Interviewer: What is the target?

Designer: A bacterial protein of the nucleotidyltransferase family, or possibly one domain of it.

Interviewer: And the site?

Designer: It spans helices, strands and loops. The target offers acidic residues, basic ones and a set of hydrophobic side chains.

Interviewer: The binder is a nanobody, and numbering runs sequentially along each chain, with no antibody scheme.

The target sequence is: MDAYPFDTRKLIELCRQHDVAKLSVFGSMVRGEATDESDIDLIVEFSKRKSLLALVALERQLSQALGRKVDLLTEAAISPYLRDRIMREVHVIYEA

The starting binder is: QVQLVESGGGLVQAGDSLRLACAASGITVNEYKMGWFRQAPGKEREYIARISAIRGTTYYADSVKGRYTISRDNAKNTAYLQMNSLKPEDTANYYCAAMDIFKSGRSAEKYDYWGQGTQVTVSS

Structure prediction before any mutation:
């Protein structure tokens, strides 16, 4: 159960190109509950300030590269309660 | 206590539009994956659309893609389903549902909370 149902090498390359400091997965992919129709739930931390348009572009490129819908979140968009829940289960897949 | 209340159903003619609303209490719609399902008489409940928590990424079943739009208004704590170019085959009871952010999928069993439904009838 150490491998995800998606190619992490493509994901890492995109992170290097887009000022990503850390990228983590959570939700069904971490819990072993994913199906072919499951989204990929990711949290990103950038090394530089990024616009909403840049976030949307990265989400689109990740979805394209992985062949599945990606829901890309930032920590700043999440309430403290939800952040605590997410951080208890995240698996870091890229860290600069 | 979580409560989802659908509204906006009714009788319309083929080609018309309707907007369904799902007023939520007990949860914050922004922090849940909100979805819409429908069930025609004698059929299984069918997944229609979902809007992701926080970011609001939208997902659609192939049967309604291009005709339906899911959205939400966080200030009103309400999710919406805009249905355009309605067909008699869209006749069904429409249900709003909410799924924990940690779950994923199109299966009805993944959804934690359900409304009671609103009827949409599309005549020829």
């Amino acid at each position: 159960m150490d491998a995800y149902p998606f190619d992490t090498r493509k994901l890492i390359e995109l992170c290097r190109q887009h000022d990503v400091a850390k990228l983590s997965v959570f939700g069904s992919m971490v819990r072993g509950e994913a199906t072919d129709e499951s989204d990929i739930d990711l949290i990103v931390e950038f090394s530089k300030r990024k616009s909403l348009l840049a976030l949307v572009a990265l989400e689109r490129q990740l979805s394209q590269a992985l062949g599945r819908k990606v829901d890309l979140l930032t920590e700043a968009a999440i309430s403290p309660y939800l952040r605590d829940r997410i951080m208890r289960e995240v698996h870091v897949i890229y860290e600069a | 206590q979580v409560q989802l209340v659908e509204s906006g159903g009714g009788l319309v003619q083929a080609g018309d539009s309707l907007r369904l609303a799902c007023a939520a209490s007990g949860i914050t719609v922004n922090e849940y994956k909100m979805g819409w399902f429908r069930q025609a008489p004698g059929k299984e409940r069918e997944y229609i659309a979902r809007i992701s928590a926080i970011r609001g990424t939208t997902y659609y079943a192939d049967s309604v893609k291009g005709r339906y739009t899911i959205s939400r208004d966080n200030a009103k704590n309400t999710a919406y389903l805009q249905m355009n170019s309605l067909k008699p085959e869209d006749t069904a009871n429409y249900y709003c549902a909410a799924m924990d952010i940690f779950k994923s999928g199109r299966s009805a069993e993944k959804y934690d909370y359900w409304g009671q439904g609103t009827q949409v009838t599309v005549s020829s």

How should we read the results?

Designer: The structures are modeled and every binding effect is a prediction drawn from them, so nothing here is measured.

Interviewer: The starting design is our running best. Rank K33Y with Y59D against it: which binds more strongly?

Designer: The running best is predicted to. The binder's Lys33, in CDR1, forms a salt bridge with target Asp41, while its Tyr59, in CDR2, rests against target Asp39 and Lys69 and hydrogen-bonds to Asp71. The variant has no reliable pose. Removing a positive charge and adding a negative one probably suits this acidic patch badly, though the two effects can't be separated.

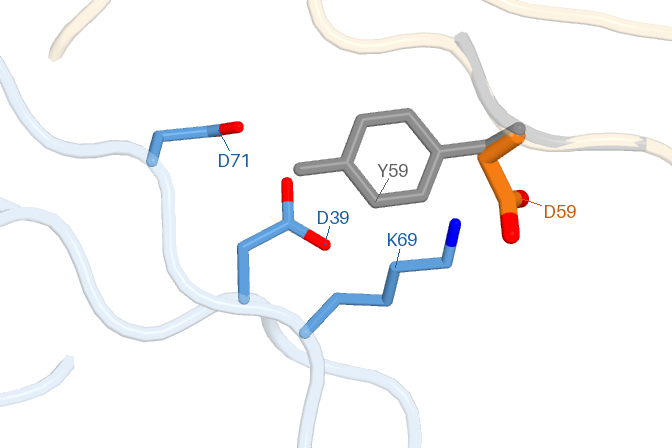
Y59D laid onto the earlier design's pose near target Asp39, Lys69 and Asp71, with the old side chain gray, the new one orange and target residues blue. Dashes in these pictures mark polar contacts in a single prediction; only those that persist from model to model count as bonds in the text.

Interviewer: Does D100Y give better affinity than the running best?

Designer: No, poorer predicted affinity. The binder's Asp100, in CDR3, pairs with target Arg85. Tyrosine is bulkier and uncharged, and the model finds no convincing placement for the variant, which suggests the salt bridge matters.

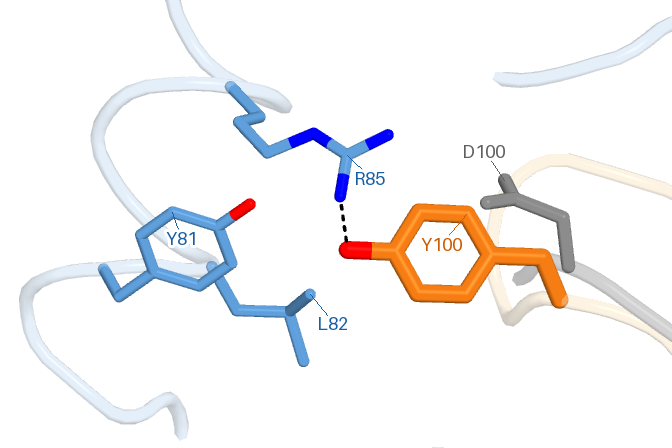
D100Y beside target Tyr81, Leu82 and Arg85.

Interviewer: Is the version with I54F and S104T a better binder?

Designer: No, it's expected to be poorer. The binder's Ile54, in CDR2, lies against target Leu73 and Ala77. Its Ser104, in CDR3, touches target Ser38 and hydrogen-bonds to the backbone of Asp39. Both replacements are larger, so crowding is plausible, but the pose is too uncertain to say where.

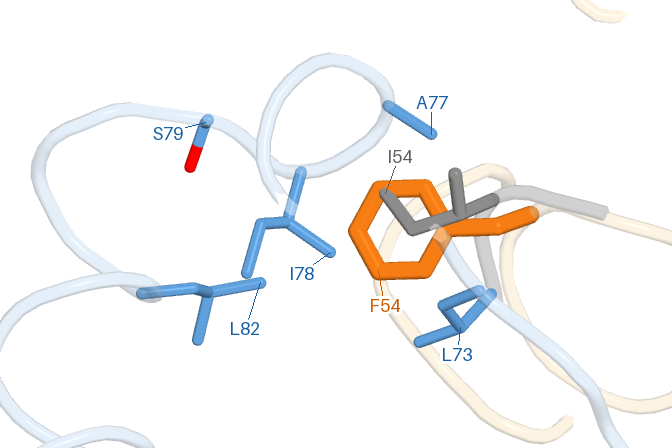
I54F among target Leu73, Ala77, Ile78 and Leu82.

Interviewer: How does F102H rank against the running best?

Designer: The running best comes out stronger in the prediction. The binder's Phe102, in CDR3, nestles among target Phe26, Gly27, Arg31, Arg85, Ile86 and Glu89, with a backbone-to-backbone hydrogen bond to Ser28. With histidine, no dependable pose emerges. Its smaller, more polar ring may fill this partly hydrophobic pocket less well.

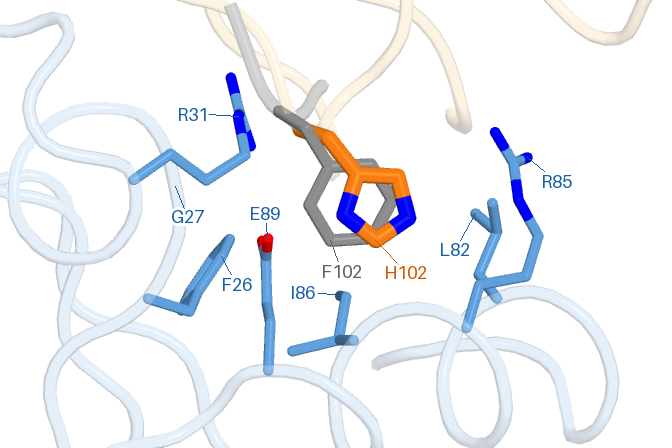
F102H with target Phe26, Arg31, Arg85 and Ile86.

Interviewer: Do R50G and F102V together improve affinity?

Designer: No, computed affinity falls. Glycine removes the salt bridge from the binder's Arg50, in CDR2, to target Asp39, and valine has less reach than phenylalanine toward target Phe26 and Ile86. Either could be responsible, and the variant can't be placed with confidence.

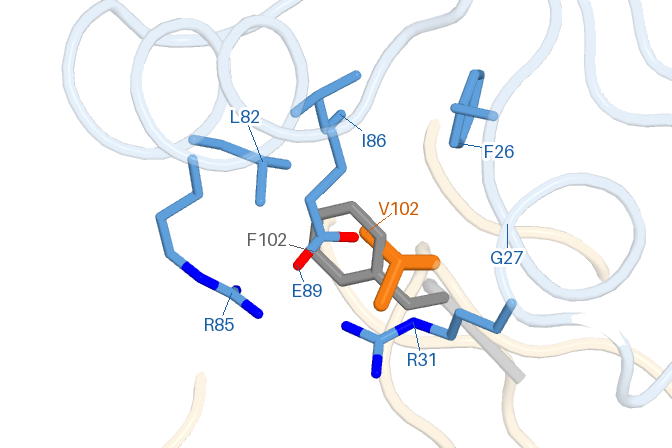
F102V with target Phe26, Arg31, Arg85 and Ile86.

Interviewer: Does Y59K make a better binder than the running best?

Designer: No, a poorer one, as modeled. Lysine might seem suited to target Asp39 and Asp71, but it gives up the tyrosine ring and would bring a positive charge near target Lys69. The pose is unresolved, so that explanation is only an inference.

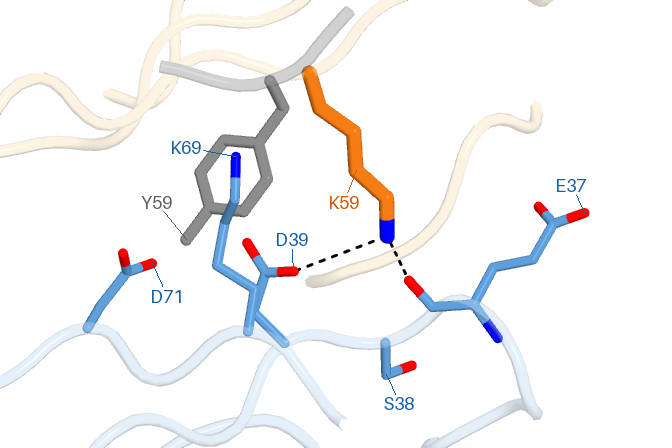
Y59K near target Asp39, Lys69 and Asp71.

Interviewer: Which is stronger, S52Y with F102H or the running best?

Designer: The prediction favors the running best. The binder's Ser52, in CDR2, only grazes target Asp71, and tyrosine would need much more room. No trustworthy pose results. Since F102H already fares worse alone, this round says little about position 52.

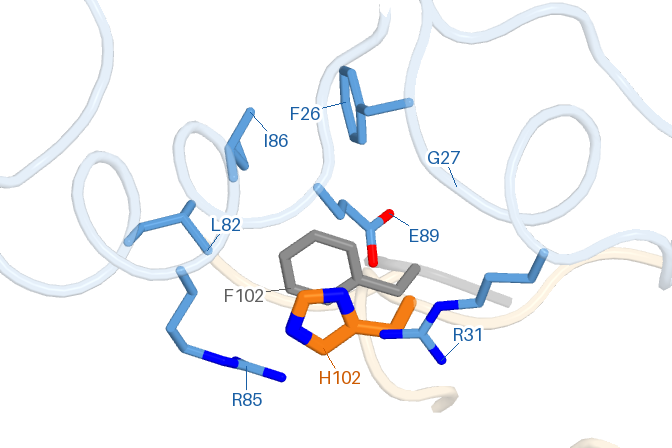
F102H laid onto the earlier design's pose, near target Phe26, Arg31, Arg85 and Ile86.

Interviewer: Does F102R with R106N give better affinity?

Designer: Yes, better predicted affinity, and both mutations carry forward. The binder's Arg102 still lies against target Phe26 and Glu89 and keeps the backbone bond to Ser28. Its backbone also bonds to target Arg31, although its charge sits close to Arg85. In CDR3, the binder's Arg106 rests on target Glu37, which Asn106 only brushes.

Nearby, the binder's Ile101 gains contact with target Ile86, and its Ser104 with target Ser28 and Asp39. The loop may be seating better, but neither mutation can take the credit alone.

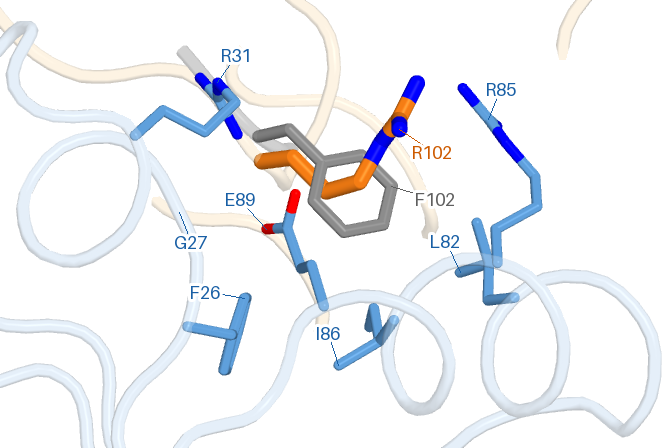
F102R with target Phe26, Arg31, Arg85 and Glu89.

Interviewer: Is the K103E version a better binder than this new running best?

Designer: Yes, it's predicted to be, and it becomes the running best. The binder's Lys103, in CDR3, hardly reaches target Arg31 and Asp41. Glu103 forms a salt bridge with that arginine, and the attraction apparently outweighs having target Glu33 nearby.

CDR2 adjusts too. The binder's Arg50 gains a hydrogen bond to the backbone of target Glu37, and its Ser52 gains one to target Asp71. Its Arg55 trades a bond to the backbone of target Leu72 for packing against that residue.

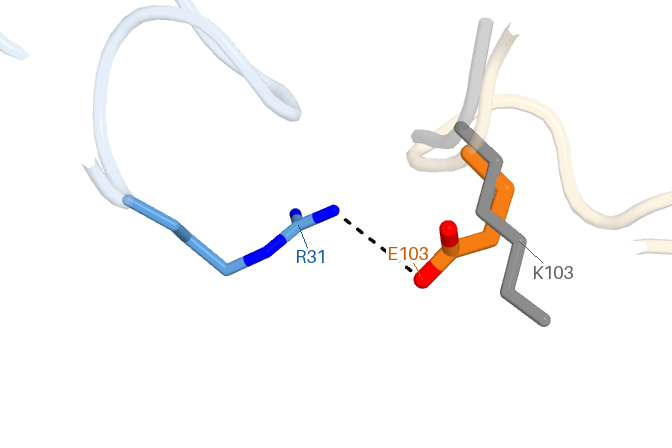
K103E beside target Arg31.

Interviewer: Rank D100S with I101F against the running best.

Designer: The running best is far stronger in the prediction. Serine gives up the salt bridge to target Arg85. Phenylalanine puts a rigid ring where the binder's Ile101 fits against target Phe26, Leu82 and Ile86. The variant has no credible pose, and lost charge pairing, crowding or both could be the cause.

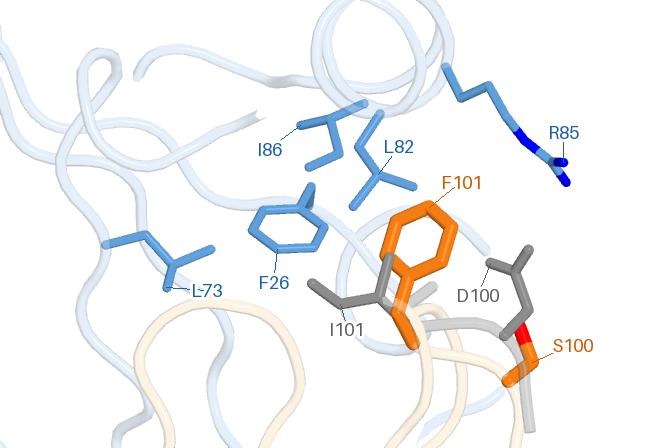
I101F and D100S with target Phe26, Leu82, Arg85 and Ile86.

Interviewer: Does R102L improve on the running best's affinity?

Designer: Yes, modeled affinity improves, so the leucine stays. In the design it replaces, the binder's Arg102 leans on target Arg85 and Glu89, with its charge close to that of Arg85. Leu102 lies against target Phe26 and Ile86 and keeps the backbone bond to Arg31. It probably gains by relieving repulsion while reaching the pocket's hydrophobic side.

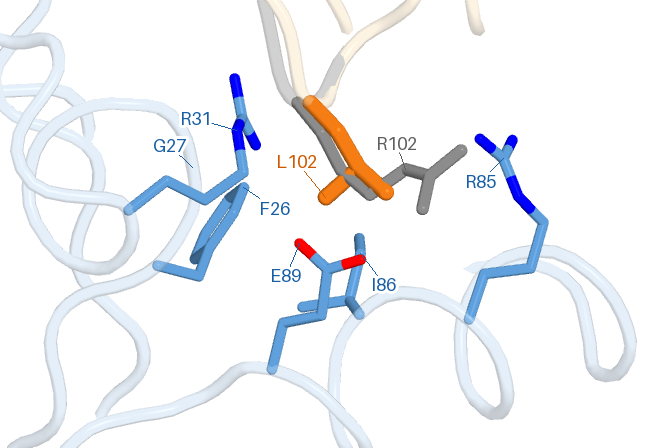
R102L with target Phe26, Arg31, Arg85 and Ile86.

Interviewer: Is the version with R55I and T58V a better binder?

Designer: No, it's predicted to be far poorer. In CDR2, the binder's Arg55 lies along target Glu59, Leu72 and Leu73 and forms a salt bridge with Glu59. Ile55 touches target Val56 and Glu59 but has no charge to offer. The binder's Thr58 bonds through its backbone to target Lys69, whereas Val58 holds no lasting contact.

The binder's Lys33 and Arg50 gain salt bridges to target Asp71, but its Ser52 loses the bond there, Arg50 lets go of target Glu37, and Thr57 stops packing on target Lys69. That looks like CDR2 shifting, with the new pairs failing to compensate.

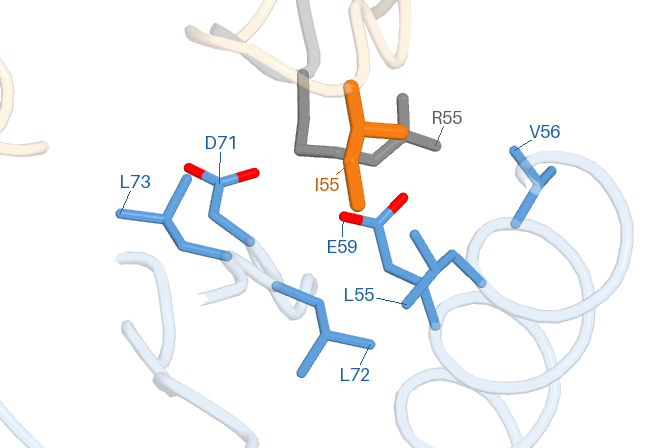
R55I near target Val56, Glu59, Leu72 and Leu73.

Interviewer: Which binds more strongly, R50D with R55L or the running best?

Designer: The running best, by a large predicted margin. The binder's Asp50 pairs with target Lys69, giving up arginine's bonds to target Asp39 and Glu37. The binder's Leu55 touches target Leu55, Glu59 and Leu72, but again the salt bridge is gone.

The binder's Lys33 also loses target Asp41 and ends up near Lys69, a like charge, and its Ser52 loses target Asp71. New contacts from the binder's Thr57 and Ile101 don't make up for this. The charge network seems disrupted, though I can't apportion that between the mutations.

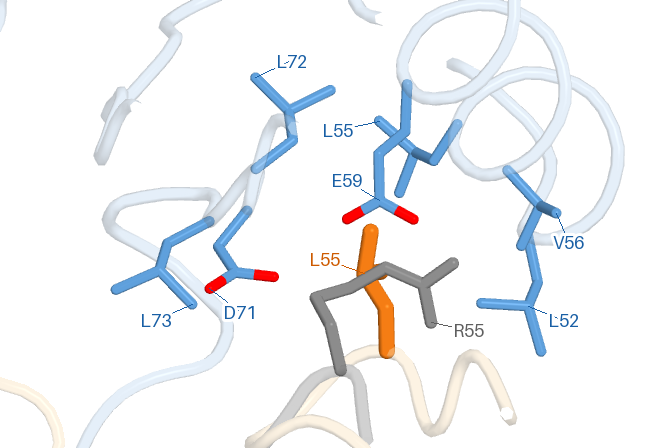
R55L near target Leu55, Glu59, Leu72 and Leu73.

Interviewer: Does E31I give better affinity?

Designer: No, expected affinity is poorer. The binder's Glu31, in CDR1, touches target Leu82 and hydrogen-bonds to Ser79. Isoleucine keeps the packing but cannot make that bond, which is the likely cost.

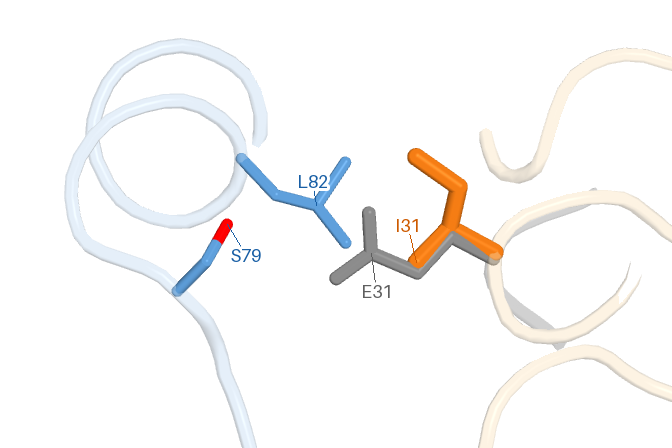
E31I beside target Ser79 and Leu82.

Interviewer: Do R50N and I54V make a better binder than the running best?

Designer: No, a far poorer one in the prediction. The binder's Asn50 only skims target Lys69, and the bonds to Asp39 and Glu37 are lost. Its Val54 keeps isoleucine's contacts with target Leu73 and Ile78 and adds Ala77. Meanwhile, the binder's Thr57 and Thr58 release target Lys69, and Thr57 loses its bond to target Asp71. The contacts point toward losing Arg50 as the problem, but no variant isolates it.

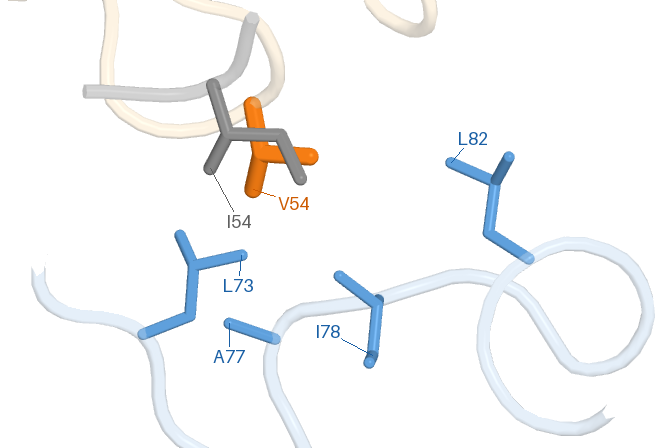
I54V among target Leu73, Ala77, Ile78 and Leu82.

Interviewer: Rank T58S with I101L against the running best.

Designer: The running best is computed to be stronger. The binder's Ser58 keeps the backbone bond to target Lys69, and its Leu101 touches target Leu82 and Ile86 as isoleucine does. The contacts don't explain the drop.

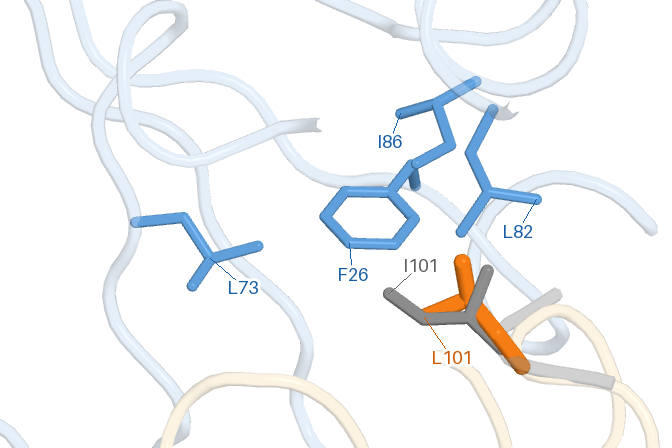
I101L with target Phe26, Leu73, Leu82 and Ile86.

Interviewer: Does I101M raise affinity?

Designer: No, predicted affinity is about equal, so isoleucine stays. The binder's Met101 keeps target Leu82 and Ile86 and reaches Phe26, while its neighbor Leu102 loses target Ile86. The flexible chain seems to redistribute hydrophobic packing without a net gain.

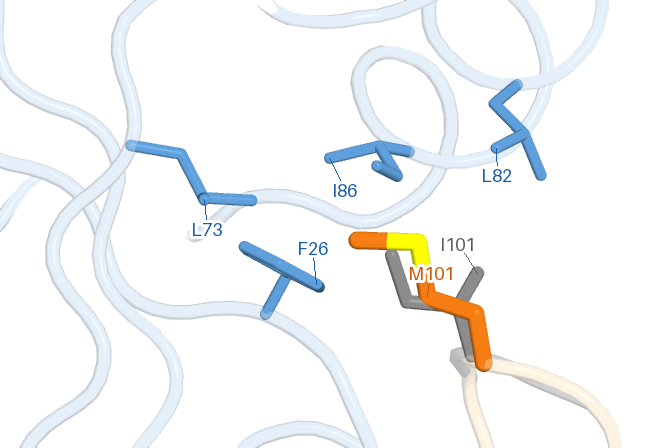
I101M with target Phe26, Leu73, Leu82 and Ile86.

Interviewer: Is the Y59N version a better binder?

Designer: No, it's modeled as poorer. The binder's Tyr59 rests against target Lys69, while the shorter Asn59 makes no persistent contact. The binder's Lys33 also loses a salt bridge to target Asp39, and its Ser104 stops packing there. The ring may support its neighbors as well as covering the lysine.

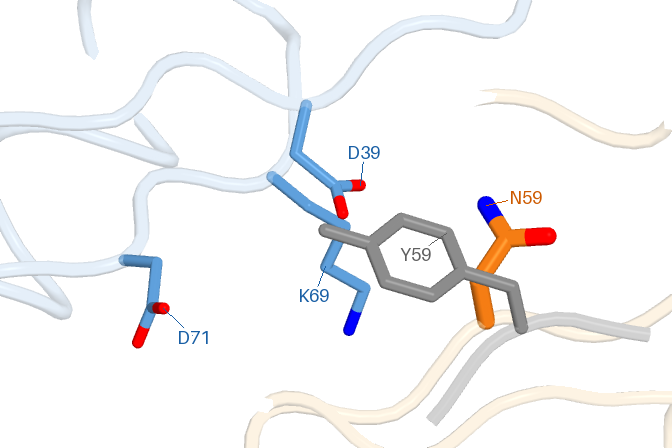
Y59N near target Asp39, Lys69 and Asp71.

Interviewer: Which design is best overall?

Designer: The one carrying F102L, K103E and R106N relative to the start, all in CDR3. It is predicted to bind far better than the starting design, with moderate confidence in the modeled interface.

Its sequence is: QVQLVESGGGLVQAGDSLRLACAASGITVNEYKMGWFRQAPGKEREYIARISAIRGTTYYADSVKGRYTISRDNAKNTAYLQMNSLKPEDTANYYCAAMDILESGNSAEKYDYWGQGTQVTVSS

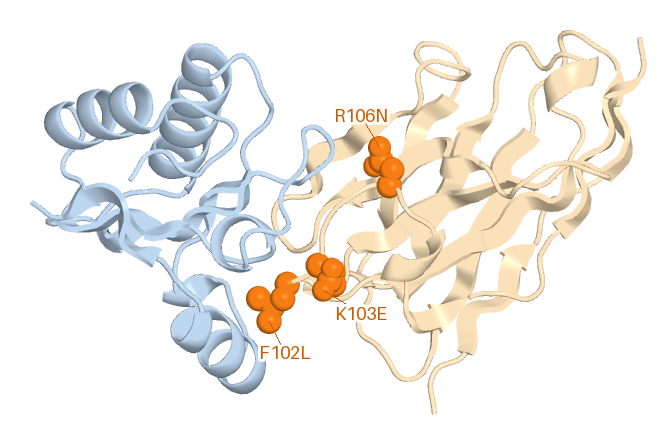
The whole final complex, with the target pale blue, the binder pale orange and side chains that differ from the start as orange spheres.

Interviewer: So what does this target want from a binder?

Designer: The predictions favor matching its charges patch by patch. The binder's Lys33 and Arg50 face the acidic patch around target Asp39 and Asp41, and its Arg55 pairs with target Glu59. Acidic side chains at binder positions 100 and 103 meet target Arg85 and Arg31.

They also favor aliphatic packing: binder Ile54 against target Leu73 and Ile78, isoleucine or methionine at 101 against target Leu82 and Ile86, and leucine at 102 against target Phe26 and Ile86. The binder's Tyr59 covers target Lys69, and its Glu31, Ser52, Thr57, Thr58 and Ser104 supply hydrogen bonds.

They disfavor histidine at binder position 102, isoleucine at 31, tyrosine at 100, and lysine or asparagine at 59. Replacing the binder's Arg50 or Arg55, or putting phenylalanine at 54 or 101, also looks best avoided, although that evidence comes only from paired mutations.